The target is the kinase binding protein CGI-121.

Target sequence: MSECSIRSAVVTVNDPADLLVAIRAIAEKNSTHIILFDQDRMAGRKHAEAALAHAARSCSEQRMIARTFEMEALLYAAGSRQCTVGREFGIHKGENHCYVCLCPDVPEVWDALCAHITIIPVVEEMSSSEKRARLMKLFSITETELAVIGEERMNELVLERVALLEVYR

Starting binder sequence: MEELKEKLREEFREKVEELVKDYLIDPGLLYGPYKVIDIGEDMVKSVVSEYSDILDEEDKEIAEEIVSEIIDEYYLSDYDEKIKKRR

Here is the predicted structure of the unmutated complex.
Amino acid sequence: MSECSIRSAVVTVNDPADLLVAIRAIAEKNSTHIILFDQDRMAGRKHAEAALAHAARSCSEQRMIARTFEMEALLYAAGSRQCTVGREFGIHKGENHCYVCLCPDVPEVWDALCAHITIIPVVEEMSSSEKRARLMKLFSITETELAVIGEERMNELVLERVALLEVYR
Amino acid sequence: MEELKEKLREEFREKVEELVKDYLIDPGLLYGPYKVIDIGEDMVKSVVSEYSDILDEEDKEIAEEIVSEIIDEYYLSDYDEKIKKRR
Repeated sequence: MSECSIRSAVVTVNDPADLLVAIRAIAEKNSTHIILFDQDRMAGRKHAEAALAHAARSCSEQRMIARTFEMEALLYAAGSRQCTVGREFGIHKGENHCYVCLCPDVPEVWDALCAHITIIPVVEEMSSSEKRARLMKLFSITETELAVIGEERMNELVLERVALLEVYR
Repeated sequence: MEELKEKLREEFREKVEELVKDYLIDPGLLYGPYKVIDIGEDMVKSVVSEYSDILDEEDKEIAEEIVSEIIDEYYLSDYDEKIKKRR
């Protein structure tokens, strides 16, 4: 499978459905998939990479949970087969800080996307206590688990939860 | 009280199924269940507000779970099998 390309972006959304229609039209025209993850709910770029890898494998093996690749990626990002939970990891009304993912990378698509989103430099965010609490709640990670594994390995626990969807699907 | 909650559960199912049928027929619906989820959330809020003197926070969570389950029946790949098993 061709490698995905991931960039950080900001987008202010009035109606998520309207934006997704436009995004899908660009993706179909260019024979690619465009996935937008809410960066504030993601455990970094590796989380997005893992979700896309799981979705791509599920697709290539003709065993997707969802009816579309884009929703499949959201479900794996969430570690959940519930569409409402997967949607929480996508864009929402208002200002979004997101990972924008092309699978595969098609350079022309980035230019087309600039009509809708603002690409920003990739910046590795440090964990904050608010993001720590959010990730623990989203992925049911307990203080006991972190005490055993170590605070610095929080993102690895998230990736483990994501991989468990592959097992329990 | 329990009879009212059961009746609301049945009404939620009927309304969500109606919305899903409308959006499943729409050629653009394949971009995911975003619209159906948003409408479902607003519907739960409206019902909880209307019956706020009867329903508590746990009842709201149950209503949200019911809506989520019905949406998944329609948008996940095993949709046809789950439709045939409806109660």

All structures and binding effects here are computed predictions, not laboratory measurements.

Q: Pro33, in the starting binder's second helix, rests against target Met71. What is your best estimate: does Pro33Val strengthen, weaken or preserve binding?

A: Strengthens it greatly, by this estimate. Valine keeps the Met71 contact, while binder Gly28, Leu29 and Leu30 newly engage target Thr68, Arg24 and Leu74, respectively. Restoring the backbone NH that proline lacks may help this stretch settle onto the target. This becomes the best design so far, the base and comparison for further mutants until it is bettered.

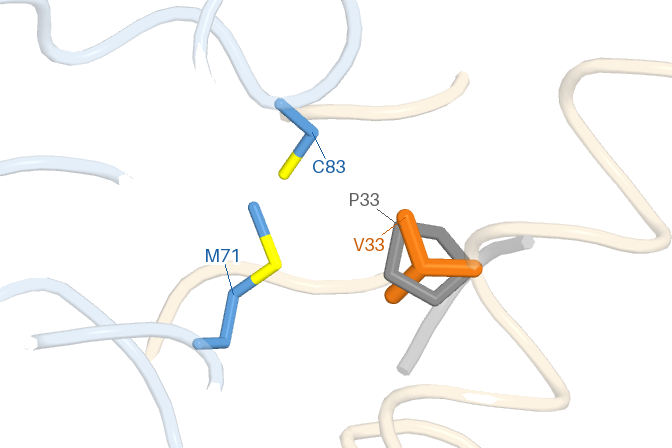
Pro33Val near target Met71 and Cys83, with the old side chain gray, the new one orange and target residues blue. Throughout, dashed lines are the polar contacts of just the one model drawn; the discussion ignores those that don't recur across predictions.

Q: Binder Tyr31, in the second helix, touches target Ala17 and Val21. Binder loop residue Leu76 touches target Ile65 and Cys83, and its backbone hydrogen-bonds to Arg67. Is Tyr31Lys/Leu76Glu predicted to be affinity-enhancing, affinity-reducing or neutral?

A: Strongly affinity-reducing in the model, and dropped. Lys31 still reaches the nonpolar patch, now including target Leu20, but Glu76 only grazes target Arg67, and binder Ile71 leaves target Cys83. Losing leucine's hydrophobic packing is a plausible cause, though neither substitution is tested alone.

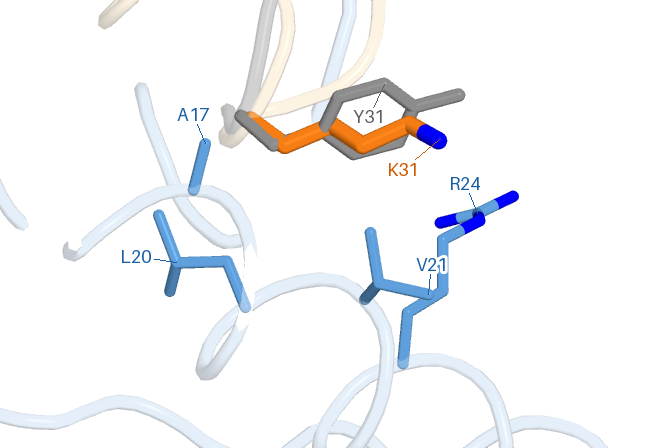
Tyr31Lys beside target Ala17, Leu20, Val21 and Arg24.

Q: In the binder's loops, Pro27 brushes target Arg67, and Ser77 hydrogen-bonds to the backbone of target Met64 and Ile65. Is Pro27Asp/Ser77Thr expected to help or hurt?

A: Helps, in the prediction. Thr77 retains those bonds and adds packing against target Arg67, while Asp27 only skims Arg67 and Thr68. Binder Leu30 gains target Glu70 and Met71, and binder Tyr31 gains target Leu20, although binder Gly28 and Leu76 lose backbone hydrogen bonds. Threonine's extra methyl may contribute, but the credit cannot be divided. Both substitutions enter the best design so far.

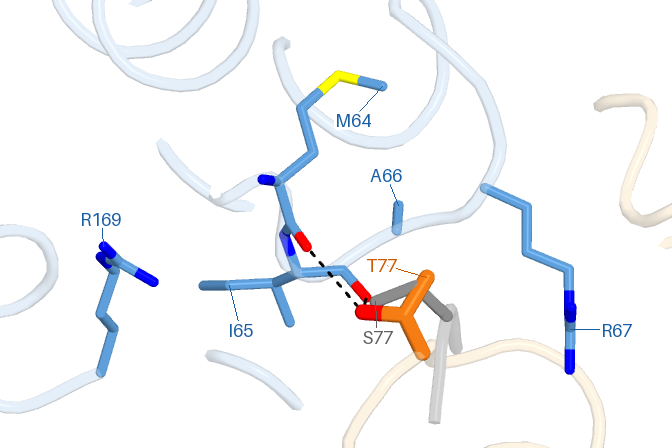
Ser77Thr with target Met64, Ile65, Ala66, Arg67 and Arg169.

Q: Asp80, in the binder's fourth helix, makes no lasting target contact. By your estimate, does Asp80Pro strengthen, weaken or preserve binding?

A: Preserves it, by this estimate. Proline also stays clear of the target, and is perhaps tolerated because it falls near the helix's beginning. It is not kept.

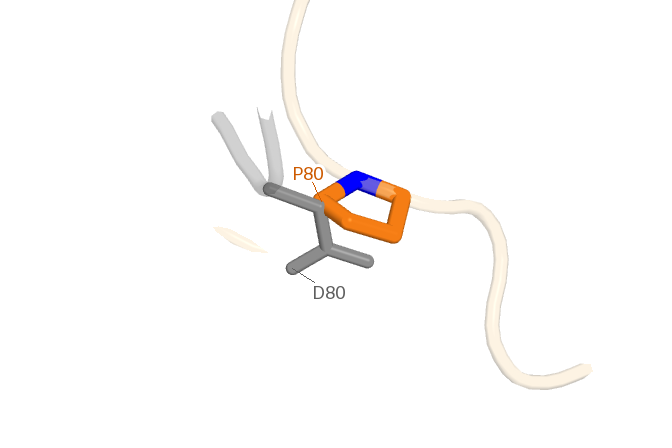
Asp80Pro, with no target residue close enough to draw.

Q: Tyr75, ending the binder's third helix, lightly touches target Ala66, Arg67 and Cys83. Classify Tyr75Gly's predicted effect as affinity-enhancing, affinity-reducing or neutral.

A: Sharply affinity-reducing, as computed, and discarded. The mutant cannot be placed reliably on the target. Such light contacts hardly explain this; the ring may support the binder's own fold, which flexible glycine could loosen.

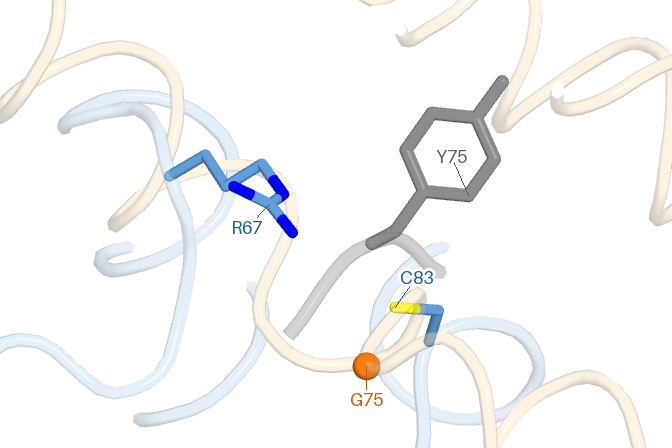
Tyr75Gly laid onto the earlier design's pose, near target Arg67 and Cys83.

Q: Leu8, in the binder's first helix, is off the interface. Asp72, in its third, meets target Gln82 and hydrogen-bonds to the Cys83 backbone. Should Leu8Lys/Asp72Asn help or hurt predicted binding?

A: Hurts considerably, so the pair is dropped. Lys8 makes no target contact, Asn72 keeps the hydrogen bond but leaves Gln82, and binder Leu76 slips off target Ala66 and Cys83. Lysine might disturb the binder's core, or aspartate's charge might matter; this mutant cannot distinguish them.

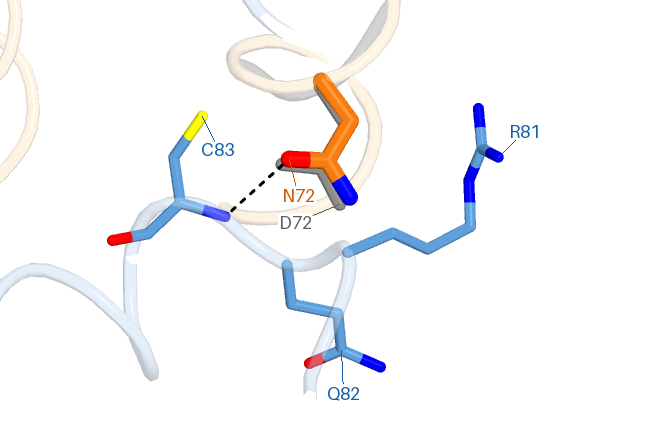
Asp72Asn beside target Arg81, Gln82 and Cys83.

Q: Ile25, in the binder's first helix, has no steady contact with the target. Would you estimate that Ile25Gly strengthens, weakens or preserves binding?

A: Preserves it, by this estimate. Glycine makes no contact either, and binder Leu30 loses target Glu70 at little apparent cost. This side chain seems dispensable, but the best design so far stands.

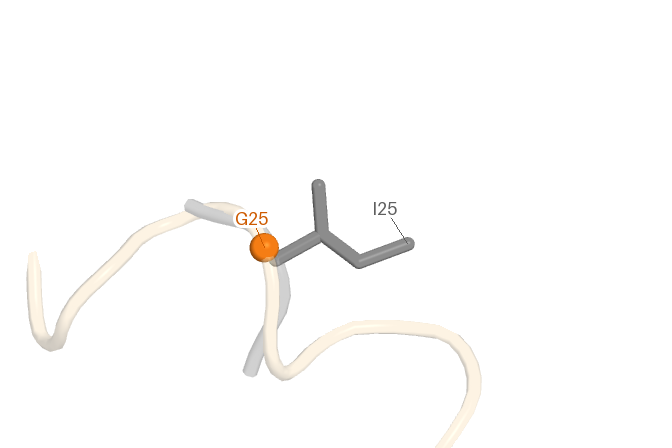
Ile25Gly, too far from the target for any of its residues to be drawn.

Q: Tyr34, in the binder's second helix, lies against target Pro16, Leu20, Arg87 and Ile91, hydrogen-bonding to the Ile91 backbone. Binder Tyr75 grazes target Ala66, Arg67 and Cys83. Is Tyr34Phe/Tyr75Gly modelled as affinity-enhancing, affinity-reducing or neutral?

A: Strongly affinity-reducing in the model, with no dependable binding position, and set aside. Phenylalanine lacks tyrosine's hydrogen-bonding hydroxyl, but Tyr75Gly alone has the same effect, so the hydroxyl's worth remains unknown.

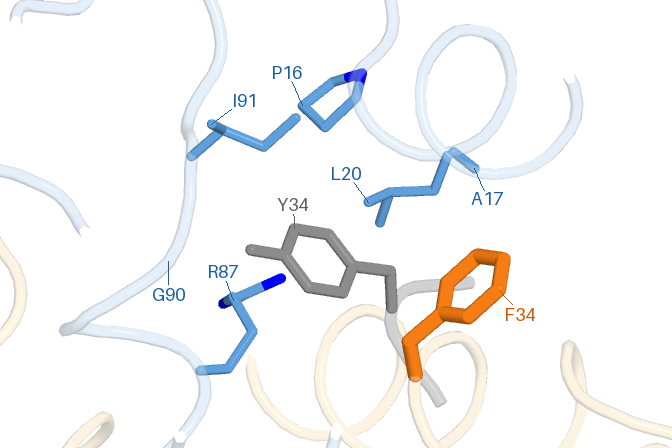
Tyr34Phe laid onto the earlier design's pose, among target Pro16, Leu20, Arg87 and Ile91.

Q: Binder loop residue Leu29 leans on target Arg24. Does Leu29Glu help or hurt in the prediction?

A: Neither. Glutamate keeps that packing and forms a salt bridge with Arg24, but also approaches the negatively charged target Glu28. Attraction and repulsion may cancel. Leucine stays.

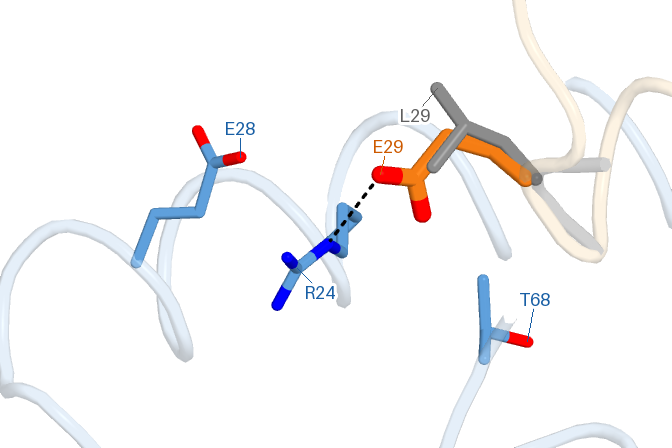
Leu29Glu near target Arg24, Glu28 and Thr68.

Q: Ile37, in the binder's second helix, fits against target Cys83, Thr84 and Arg87. What is your estimate for Ile37Glu: stronger, weaker or preserved binding?

A: Much weaker, by this estimate, and the model finds no convincing arrangement for the complex. Despite the nearby arginine, this spot probably needs nonpolar bulk, since burying a carboxylate costs it its surrounding water. Isoleucine stays.

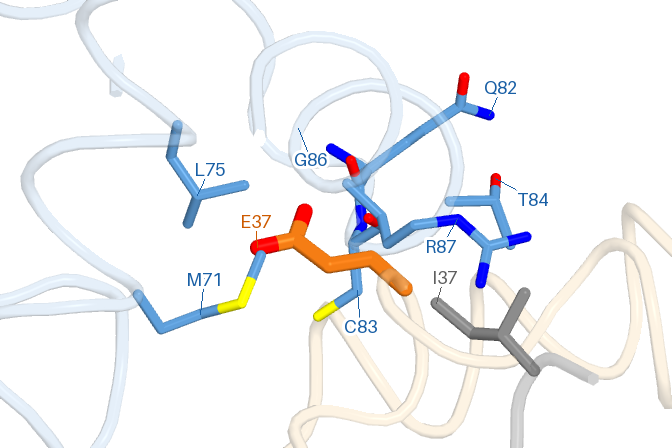
Ile37Glu laid onto the earlier design's pose, near target Met71, Leu75, Cys83, Thr84 and Arg87.

Q: Binder Tyr34 nestles among target Pro16, Leu20, Arg87 and Ile91, while binder Tyr75 skims target Ala66, Arg67 and Cys83. Classify Tyr34Lys/Tyr75Gly as predicted affinity-enhancing, affinity-reducing or neutral.

A: Heavily affinity-reducing, as computed, and again without a trustworthy placement. Lysine could be repelled by Arg87, but Tyr75Gly already suffices to explain the outcome. Neither is kept.

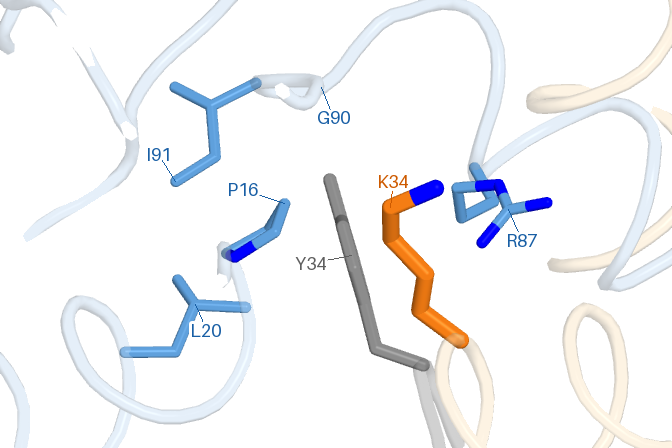
Tyr34Lys laid onto the earlier design's pose, among target Pro16, Leu20, Arg87 and Ile91.

Q: Binder Tyr34 supplies both ring packing in that pocket and a hydrogen bond to the backbone of target Ile91. Is Tyr34Asp alone expected to help or hurt?

A: Hurts greatly, in the prediction, and is dropped. Aspartate forms a salt bridge with target Arg87 but gives up tyrosine's packing and hydrogen bond. Binder Glu41 loses its own bridge to Arg87, and binder Tyr31 leaves target Leu20. A short, charged side chain apparently cannot replace a ring filling this largely nonpolar pocket.

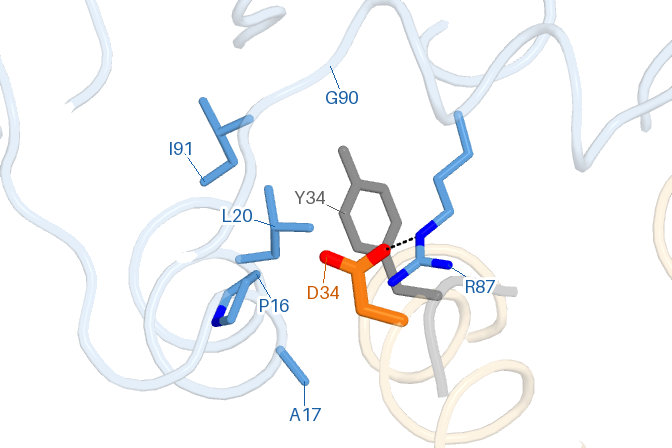
Tyr34Asp among target Pro16, Ala17, Leu20, Arg87 and Ile91.

Q: Binder Tyr31 now covers target Ala17, Leu20 and Val21. By your estimate, does Tyr31Trp strengthen, weaken or preserve binding?

A: Preserves it, by this estimate. Tryptophan holds Ala17 and Val21 but not Leu20. Elsewhere, binder Tyr75 gains packing on target Ala66 and hydrogen bonds to Arg67, while binder Leu76 leaves target Ala66 and Cys83. The larger ring seems to offer no net advantage and is not kept.

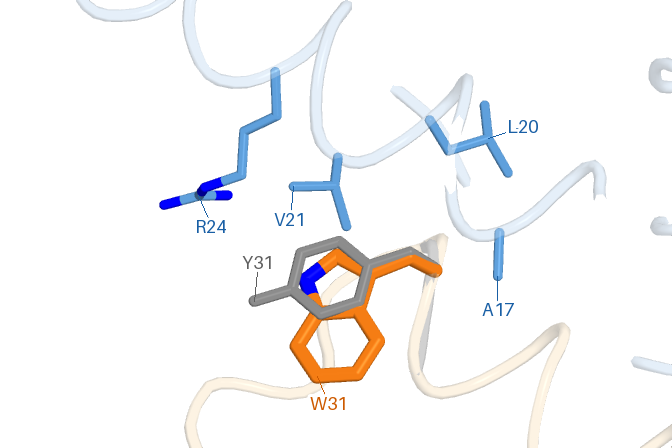
Tyr31Trp beside target Ala17, Leu20, Val21 and Arg24.

Q: Binder Tyr31 rests on that same patch, and binder Thr77 touches target Arg67 while hydrogen-bonding to the Met64 and Ile65 backbone. Is Tyr31Thr/Thr77Ile predicted to be affinity-enhancing, affinity-reducing or neutral?

A: Neutral in the model, and not adopted. Thr31 still touches target Ala17 and Val21. Ile77 loses the hydroxyl's hydrogen bonds but keeps the backbone pairing with target Ile65 and lies against Ala66 and Arg67. Both positions look tolerant, although opposing effects could be cancelling.

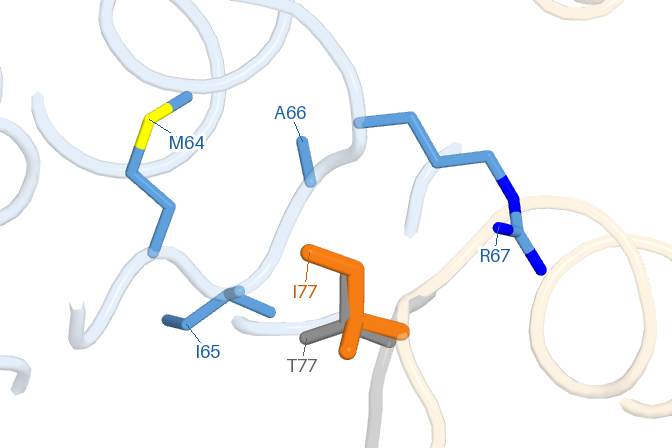
Thr77Ile with target Met64, Ile65, Ala66 and Arg67.

Q: Binder Val33 sits against target Met71. Does Val33Pro help or hurt predicted binding?

A: Hurts greatly, so valine stays. Proline has no steady target contact here. Binder Leu29 leaves target Arg24, and binder Leu30 leaves target Leu20 and Leu74; new packing by binder Tyr34 and Ser68 does not compensate. This mirrors the first mutant, suggesting that position 33 governs how its neighbors meet the target.

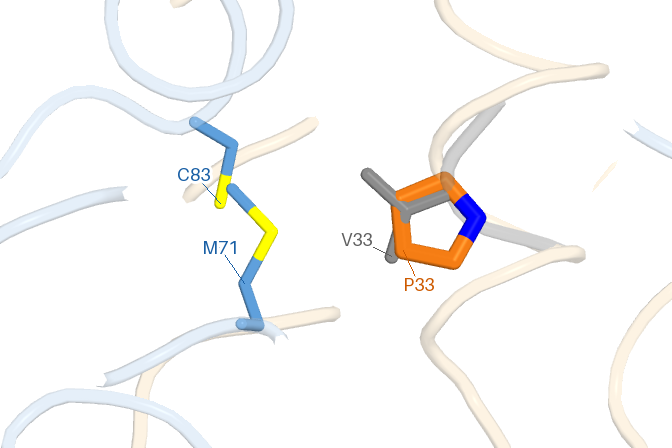
Val33Pro near target Met71 and Cys83.

Q: Leu24, in the binder's first helix, has no persistent target contact. Would you estimate that Leu24Ile strengthens, weakens or preserves binding?

A: Preserves it, by this estimate. Isoleucine, similar in size and chemistry, also stays off the interface. Binder Gly28 regains its backbone hydrogen bond to target Thr68, without evident benefit. Leucine remains.

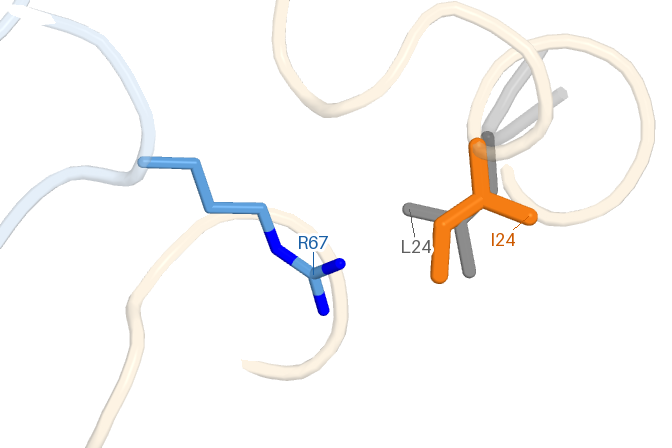
Leu24Ile, with target Arg67 nearby.

Q: Asp38, in the binder's second helix, forms a salt bridge with target Arg87. Classify Asp38Glu's computed effect as affinity-enhancing, affinity-reducing or neutral.

A: Neutral, as computed, and not kept. The longer side chain loses the bridge and nears the like charge of target Asp15. These changes do not explain the unchanged outcome, though binder Glu41's pairing with target Arg87 may suffice.

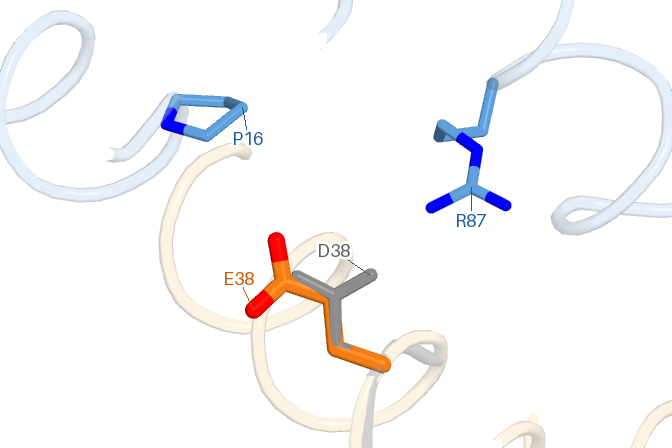
Asp38Glu near target Pro16 and Arg87.

Q: Glu41, further along the same binder helix, also pairs with target Arg87. Is Glu41Ile expected to help or hurt?

A: Hurts, in the prediction, and is dropped. Isoleucine makes no lasting target contact, and binder Leu76 leaves target Ala66. The lost salt bridge is the likely cause, suggesting that it matters more than Asp38's.

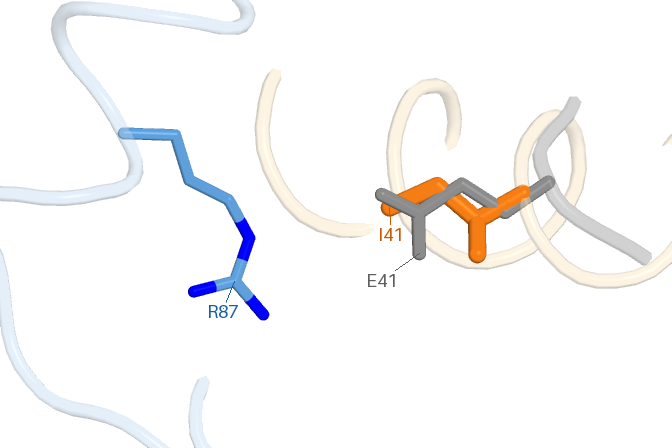
Glu41Ile beside target Arg87.

The best design overall is Pro27Asp/Pro33Val/Ser77Thr, with a confidently modelled interface and far better predicted binding than the starting design.

Final binder sequence: MEELKEKLREEFREKVEELVKDYLIDDGLLYGVYKVIDIGEDMVKSVVSEYSDILDEEDKEIAEEIVSEIIDEYYLTDYDEKIKKRR

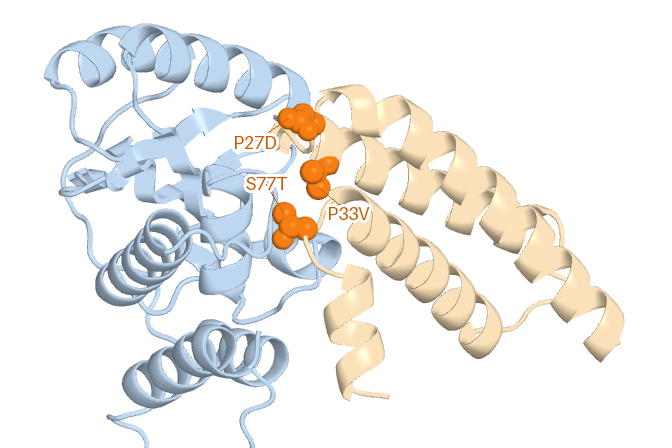
The final complex, with the target pale blue, the binder pale orange and side chains that differ from the start as orange spheres.

The predictions favor a binder whose second helix presents nonpolar and aromatic side chains to this target. Valine at 33 meets target Met71 and appears to let binder Leu30 settle against target Leu20, Met71 and Leu74. Tyrosine at 34 fills the pocket of target Pro16, Leu20, Arg87 and Ile91, and isoleucine at 37 covers target Cys83 and Thr84. Acidic residues are favored alongside this packing, especially binder Glu41 paired with target Arg87.

Further along the binder, the predictions favor keeping Tyr75, possibly for structural support. Less certainly, since they were changed only in pairs, they favor Asp72 near target Gln82 and Cys83, hydrophobic Leu76 against target Ile65, and a residue at 77 that pairs with the Ile65 backbone and touches Arg67. Binder positions 24, 25, 29, 31, 38 and 80 each tolerate some change. The choices to avoid, by these predictions, are proline at 33, glycine at 75, trading away the salt bridge at 41, and an acidic side chain at 34 or 37, even with target Arg87 close by.